The binder covered a patch of a putative response regulator receiver, a CheY-like protein from Pseudomonadota, made up of one exposed helix face, nearby loops and the edge of another helix. Nonpolar side chains lay in the middle of this surface, with acidic ones around the rim.

Target sequence: MKDGELGNLALLVVEDEYLLAMELGSYLADAGAHVVGPVATIEDALALIETEPRIDGAILDANLQGDMVFPVADKLSERNVPFLFTTGYDASIIPSRFKNIGCIGKPTSMSKLCQEISRIVARKRLDTRP

Starting design, a 75-residue minibinder: MTASERRRARAEIMRAAWAEFKELRRILRDLEERAESADPEEREEILIEIAELKREMEETYRDTMRQKREVDRAQ

The predicted pose of the binder on its target:
């Protein structure tokens, strides 16, 4: 059952394909998340990260029309925000510094993305124990 | 407008947009299914309708993003 699965998590969506961005955003919101975005560019993503008081996790499209999302990933890493990548073609473009970050190939289901983001957020919260 | 008020306004814009998008996406899915079973002439007509609907969906998305930016610029 999907209702409340994401327990009021604040989840950032960075995705330049408008159909996926809107579908993912509505799916996450229906599952109980507060959706940050969606935004389609590195600039807009960085601006949201700077102004949002809380981001619990993020789903990042690795390639935003030829611009790689990695500056966004670096900023989220600085804030200890867990995230995963989606990619349309080839995960090999992801730098080795992100080798442990999950990467989901497109096309993918909304339920798979929801499950994976929920899992990595839950794992991160366990890792923040003193 | 405060930062909290701007966040709420953006959330309301997105909720309304997602409701509209779900309806358009449902229509698109129905057209795609009909196209799969259509004869060639009917399929060509349905593909034109699909293209027009996708343009409408993209316009709705762009308008939604514009509305969010206008909220961010409000003082």
């Amino acid at each position: 059952m999907k209702d409340g699965e994401l327990g009021n998590l604040a989840l950032l969506v960075v995705e330049d394909e408008y159909l996926l961005a809107m579908e993912l955003g509505s799916y996450l919101a229906d599952a109980g998340a507060h959706v940050v975005g969606p935004v389609a560019t590195i600039e807009d993503a960085l601006a949201l990260i700077e102004t949002e008081p809380r981001i619990d996790g993020a789903i990042l499209d690795a390639n935003l029309q030829g611009d790689m999302v990695f500056p966004v990933a670096d900023k989220l890493s600085e804030r200890n925000v867990p995230f995963l990548f989606t990619t349309g073609y080839d995960a090999s473009i992801i730098p080795s510094r992100f080798k442990n970050i999950g990467c989901i190939g497109k096309p993918t289901s909304m339920s798979k993305l929801c499950q994976e983001i929920s899992r990595i957020v839950a794992r991160k919260r366990l890792d923040t124990r003193p | 407008m405060t930062a909290s008020e701007r966040r709420r306004a953006r959330a309301e814009i997105m909720r309304a947009a997602w409701a509209e998008f779900k309806e358009l996406r449902r229509i698109l899915r129905d057209l795609e299914e009909r196209a799969e079973s259509a004869d060639p002439e009917e399929r060509e007509e349905i593909l034109i309708e699909i293209a027009e609907l996708k343009r409408e969906m993209e316009e709705t998305y762009r308008d939604t993003m514009r509305q969010k930016r206008e909220v961010d610029r409000a003082q």

Two binder helices met the target around its Tyr18, Met22 and Pro38. All structures and binding effects described here were computed, and none was measured in an experiment. Each trial was made on the best design so far and compared with it, and edits were carried forward only where stated.

## Trial 1: W18M

The W18M variant was scored, and the predicted verdict was strongly detrimental. Binder Trp18, in the first helix, had lain across target Met22, Gly25, Ser26, Ala29 and Val35. Methionine kept only Gly25 and Val35, and binder Lys68 lost its hydrogen bond to the backbone of target Pro38. A thin chain probably could not cover this shallow surface as the broad indole had.

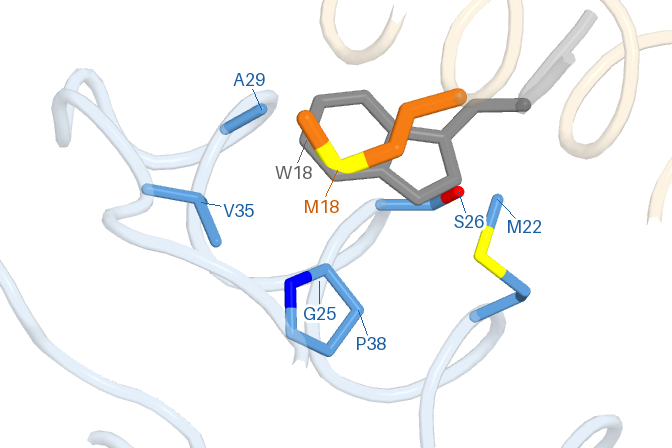
Close-up of W18M, with the old side chain gray, the new one orange and target residues, including Met22, Gly25 and Val35, blue. In every panel, a dashed line is a polar contact in that particular model; the text goes by what most predictions agree on, which may be fewer bonds.

## Trial 2: R7A and R25Q

The outcome of R7A with R25Q was a large loss of predicted binding. In the binder's first helix, Arg7 had rested against target Glu52 and Pro53, and Arg25 had formed a salt bridge with target Glu23. Ala7 only grazed Glu52, Gln25 only brushed Glu23 and Ser26, and binder Met57 left target Tyr18. Both edits removed positive charge facing the acidic rim, but their effects could not be separated.

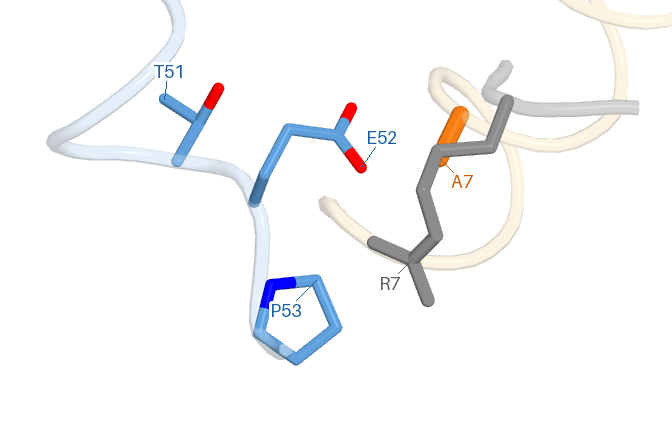
R7A beside target Thr51, Glu52 and Pro53.

## Trial 3: E58S

E58S seemed to leave modelled affinity lower. Binder Glu58, in the second helix, had leaned on target Tyr18, and serine still did, so the contacts did not explain the drop. The shorter side chain may have covered less of the ring.

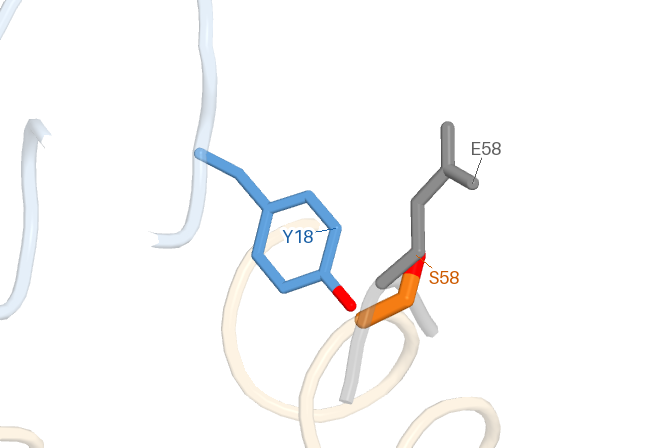
E58S next to target Tyr18.

## Trial 4: R7N

Scoring the R7N variant gave a detrimental prediction. Asparagine made no lasting contact with the target, whereas binder Arg7 had reached Glu52 and Pro53. A new hydrogen bond from binder Trp18 to the backbone of target Met22 did not compensate. Arginine's length or charge apparently suited this loop.

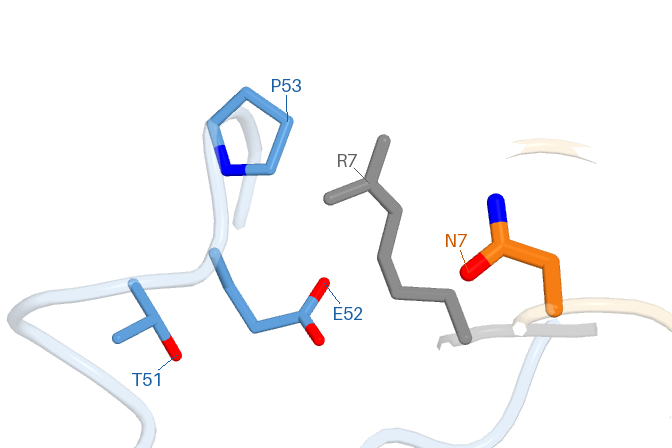
R7N with target Thr51, Glu52 and Pro53.

## Trial 5: F21L

The computed outcome of F21L was a large loss of binding. Binder Phe21, in the first helix, had pressed against target Met22. The leucine variant could not be placed confidently on the target, so its contacts were uncertain. Since leucine is also nonpolar, the size or flatness of the ring may have mattered.

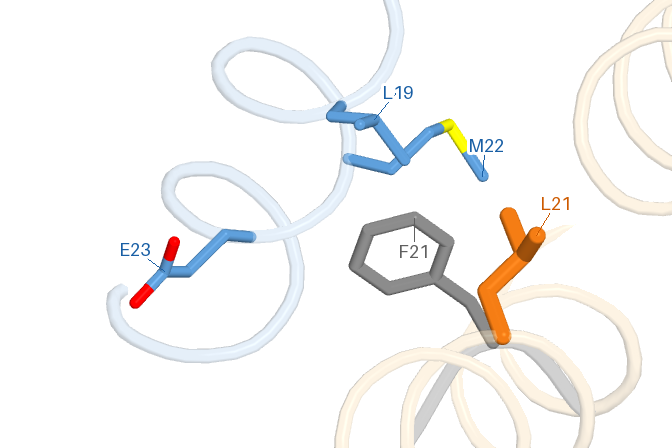
F21L near target Leu19, Met22 and Glu23.

## Trial 6: K54W

K54W appeared to leave predicted affinity much lower. Binder Lys54, in the second helix, had made a backbone hydrogen bond to target Tyr18. Tryptophan settled against target Leu19 instead, and binder Met57 also lost touch with Tyr18. The bulky ring probably disturbed the fit around that tyrosine.

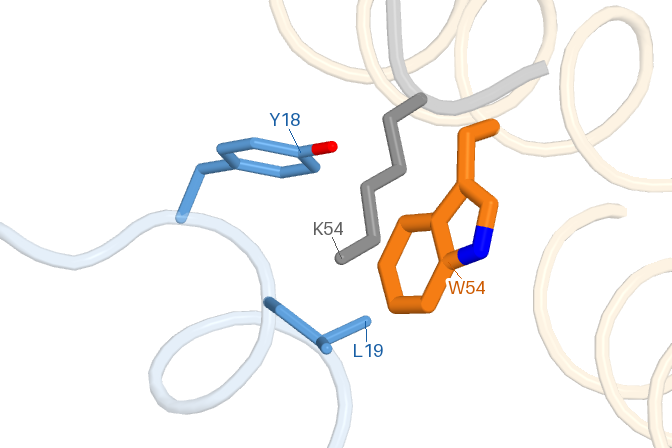
K54W beside target Tyr18 and Leu19.

## Trial 7: E58W

For the E58W variant, the computed verdict was strongly detrimental. Binder Glu58 had rested on target Tyr18, but with tryptophan no reliable binding arrangement emerged. Together with E58S, this suggested that glutamate's intermediate size or its charge suited the site.

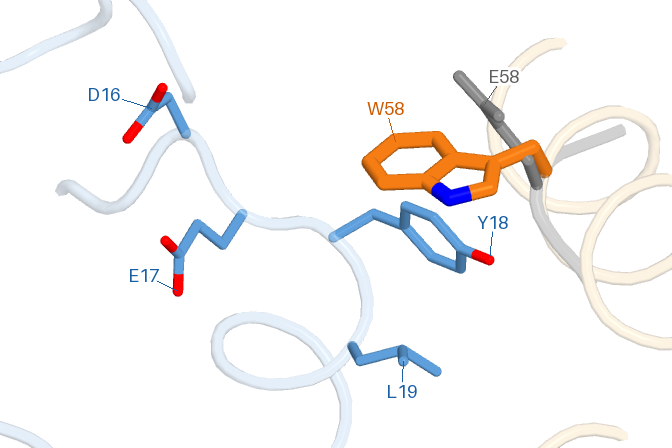
E58W laid onto the earlier design's pose, with target Asp16, Glu17, Tyr18 and Leu19.

## Trial 8: K22N

K22N resulted in a large loss of modelled binding. Binder Lys22, in the first helix, had formed a salt bridge with target Asp30, and the variant's position on the target was left in doubt. Short, neutral asparagine cannot form that ion pair, which may have helped to locate the helix.

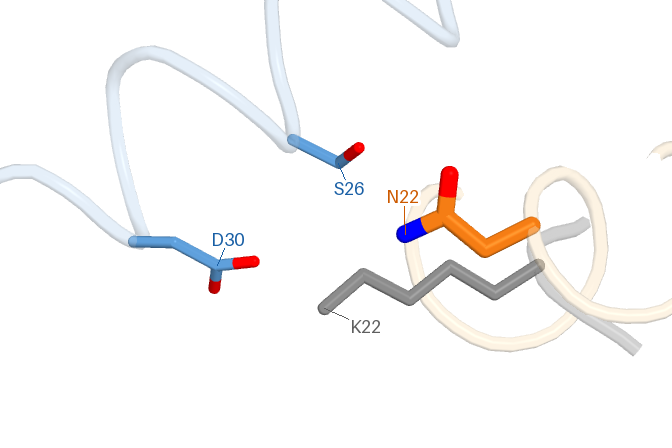
K22N overlaid on the earlier design's pose, with target Ser26 and Asp30.

## Trial 9: R10Y

It seemed that R10Y left expected affinity lower. Binder Arg10, in the first helix, had paired its charge with target Glu52. Tyrosine found no stable partner, and binder Arg7 also came away from Glu52. The missing salt bridge was the likely cost.

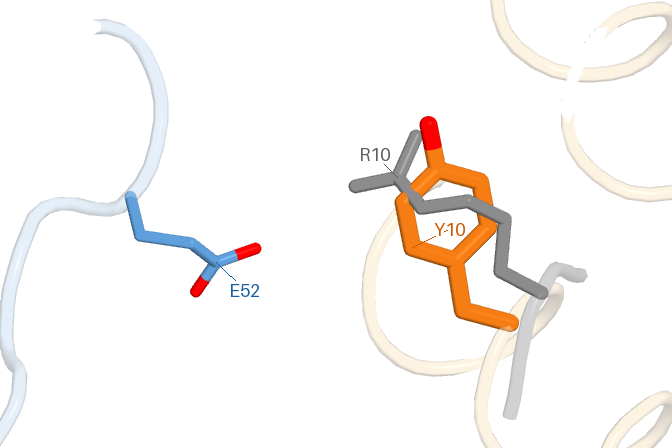
R10Y near target Glu52.

## Trial 10: R10T

The R10T variant was scored as detrimental to predicted binding. Threonine gave up the salt bridge to target Glu52 without a lasting replacement, and binder Lys68 lost its hydrogen bond to the backbone of target Gly37. A large and a small neutral residue had now both fallen short, pointing to a need for charge.

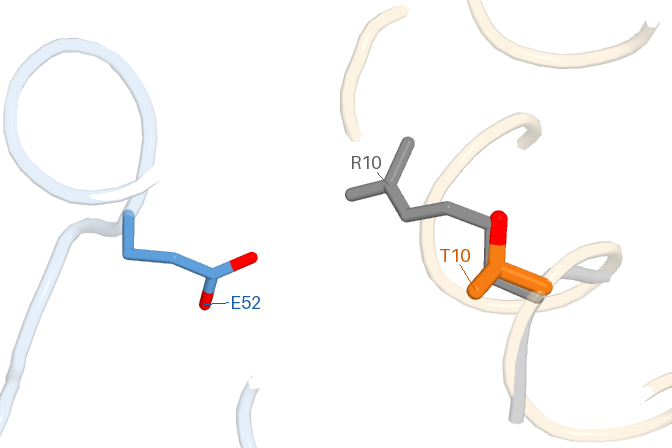
R10T near target Glu52.

## Trial 11: Y61F and M65Q

The outcome of Y61F with M65Q was a gain in predicted binding, and both edits were carried forward. In the binder's second helix, Tyr61 had touched target Tyr18 and Met22; Phe61 kept both and added Ala21 and Ala40. Binder Met65 had only skimmed target Pro38, whereas Gln65 hydrogen bonded to its backbone.

Removing the hydroxyl plausibly let the ring sit more snugly among nonpolar groups, while the amide supplied a donor that methionine lacked. Neither edit was tried alone, so the gain belonged to the pair.

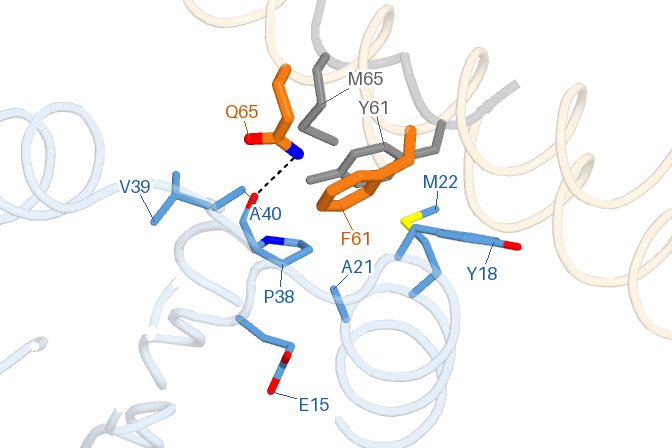
Y61F and M65Q among target residues including Tyr18, Ala21, Met22, Pro38 and Ala40.

## Trial 12: W18H

W18H seemed to leave computed affinity much lower. Histidine retained the tryptophan's contacts with target Met22, Gly25 and Ser26 but not Ala29 or Val35, and the salt bridge from binder Lys22 to target Asp30 disappeared. Like methionine, the smaller ring apparently spanned too little of the patch.

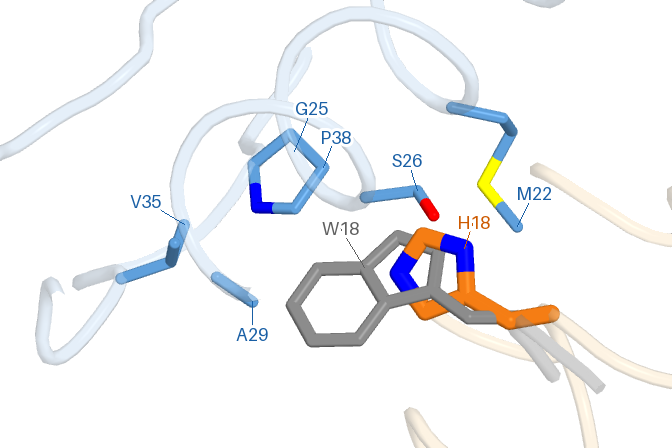
W18H facing target Met22, Gly25, Ser26, Ala29, Val35 and Pro38.

## Trial 13: F21Y and R62Y

The variant with F21Y and R62Y was scored; the predicted effect was inconsequential, and neither edit was kept. Binder Phe21 had by then been touching target Leu19, Met22 and Glu23. Tyr21 lost Leu19, kept the others and hydrogen bonded to Glu23. In the second helix, binder Arg62 had grazed the target's Gln65, and Tyr62 only brushed that residue and target Asp16. Retaining an aromatic ring at position 21 seemed tolerable, although the edits could have offset each other.

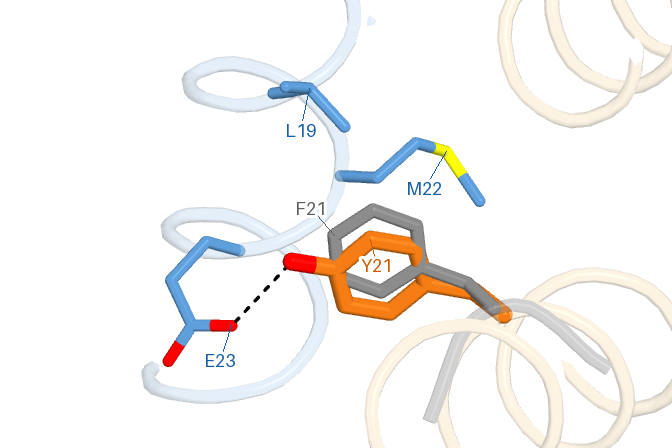
F21Y with target Leu19, Met22 and Glu23.

## Trial 14: R25Q

The outcome of R25Q alone was a loss of predicted binding. Binder Arg25 had lain against target Glu23 in a salt bridge; glutamine hydrogen bonded to it and touched target Leu19. Binder Phe21 traded target Glu23 for Tyr18, and binder Met57 left Leu19. A neutral hydrogen bond was presumably a poor substitute for the ion pair.

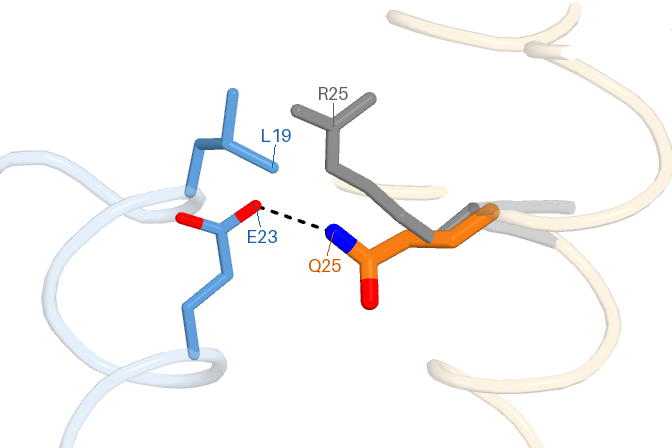
R25Q beside target Leu19 and Glu23.

## Trial 15: Q65E

Q65E appeared to leave modelled affinity lower. Binder Gln65 had hydrogen bonded to the backbone of target Pro38. Glutamate, similar in shape but unable to donate that bond, put a negative charge near target Asp44. Both the missing bond and the repulsion probably contributed.

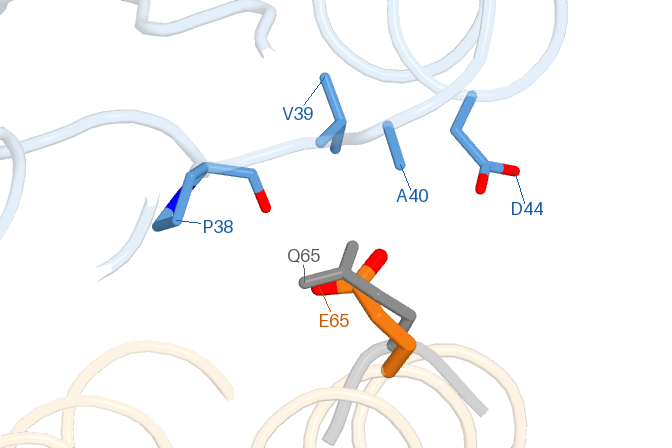
Q65E with target Pro38, Val39, Ala40 and Asp44.

## Trial 16: A3N

Scoring the A3N variant gave a beneficial prediction, and the edit was carried forward. Neither alanine nor asparagine at this position, near the start of the binder's first helix, touched the target consistently. The contacts therefore offered no explanation for the gain.

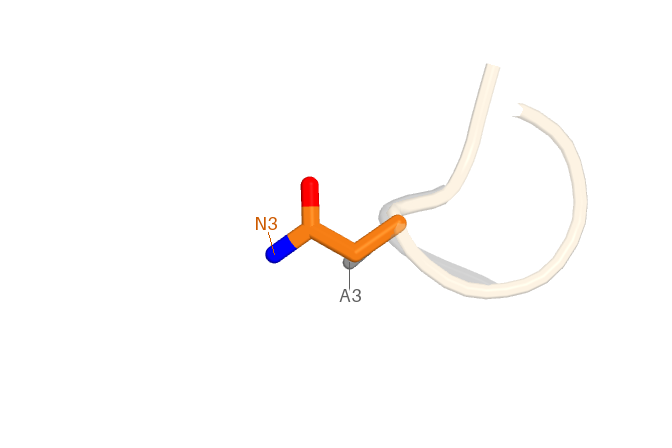
A3N, with no target residue close enough to be drawn.

## Trial 17: R7H

The computed outcome of R7H was a loss of binding. Histidine kept the arginine's contacts with target Glu52 and Pro53 and added a hydrogen bond to Glu52. Binder Asn3 now touched target Thr51, while binder Arg10 hydrogen bonded to Thr51 and leaned on Glu52. These added contacts did not account for the decline. Histidine is mostly neutral, so lost positive charge was a possible cause, as with alanine and asparagine here.

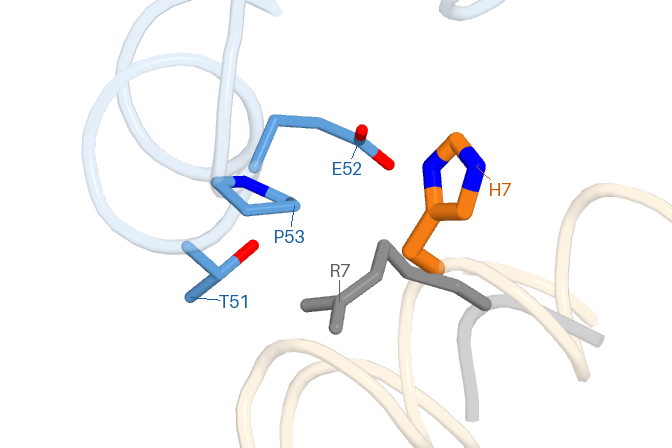
R7H beside target Thr51, Glu52 and Pro53.

## The resulting design

The best design overall came from trial 16 and carried A3N, Y61F and M65Q. It was predicted to bind better than the starting design, and its interface was modelled with confidence.

Final sequence: MTNSERRRARAEIMRAAWAEFKELRRILRDLEERAESADPEEREEILIEIAELKREMEETFRDTQRQKREVDRAQ

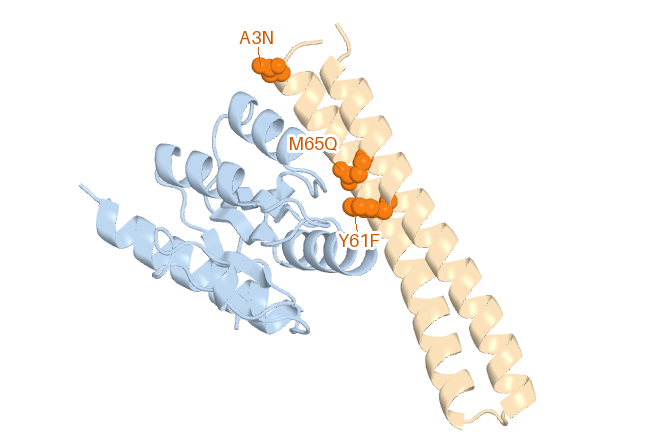
The whole final complex, with the target pale blue, the binder pale orange and the side chains changed by A3N, Y61F and M65Q as orange spheres.

## What the target wanted

At the centre, the predictions favored aromatic binder residues around target Met22. These were tryptophan at 18, broad enough to reach target Ala29 and Val35, a ring at 21, and phenylalanine at 61. The last was favored together with glutamine at 65, a neutral donor to the backbone of target Pro38. Around target Tyr18, binder Lys54 and Glu58 did better than the replacements tried. Binder Met14 and Met57 also lined the interface but were never edited.

At the rim, the predictions favored long, positive binder side chains: Arg7 and Arg10 near target Glu52, Lys22 at target Asp30, and Arg25 beside target Glu23. In the final model Arg25 touched Glu23 without a salt bridge, while the untested binder Arg69 formed one with target Asp44. Asparagine was preferred to alanine at binder position 3, for no evident reason.

The changes to avoid in the binder, according to the predictions, were smaller side chains at 18 or 21, tryptophan at 54 or 58, serine at 58, a negative charge at 65, and neutral replacements for the basic residues at 7, 10, 22 and 25.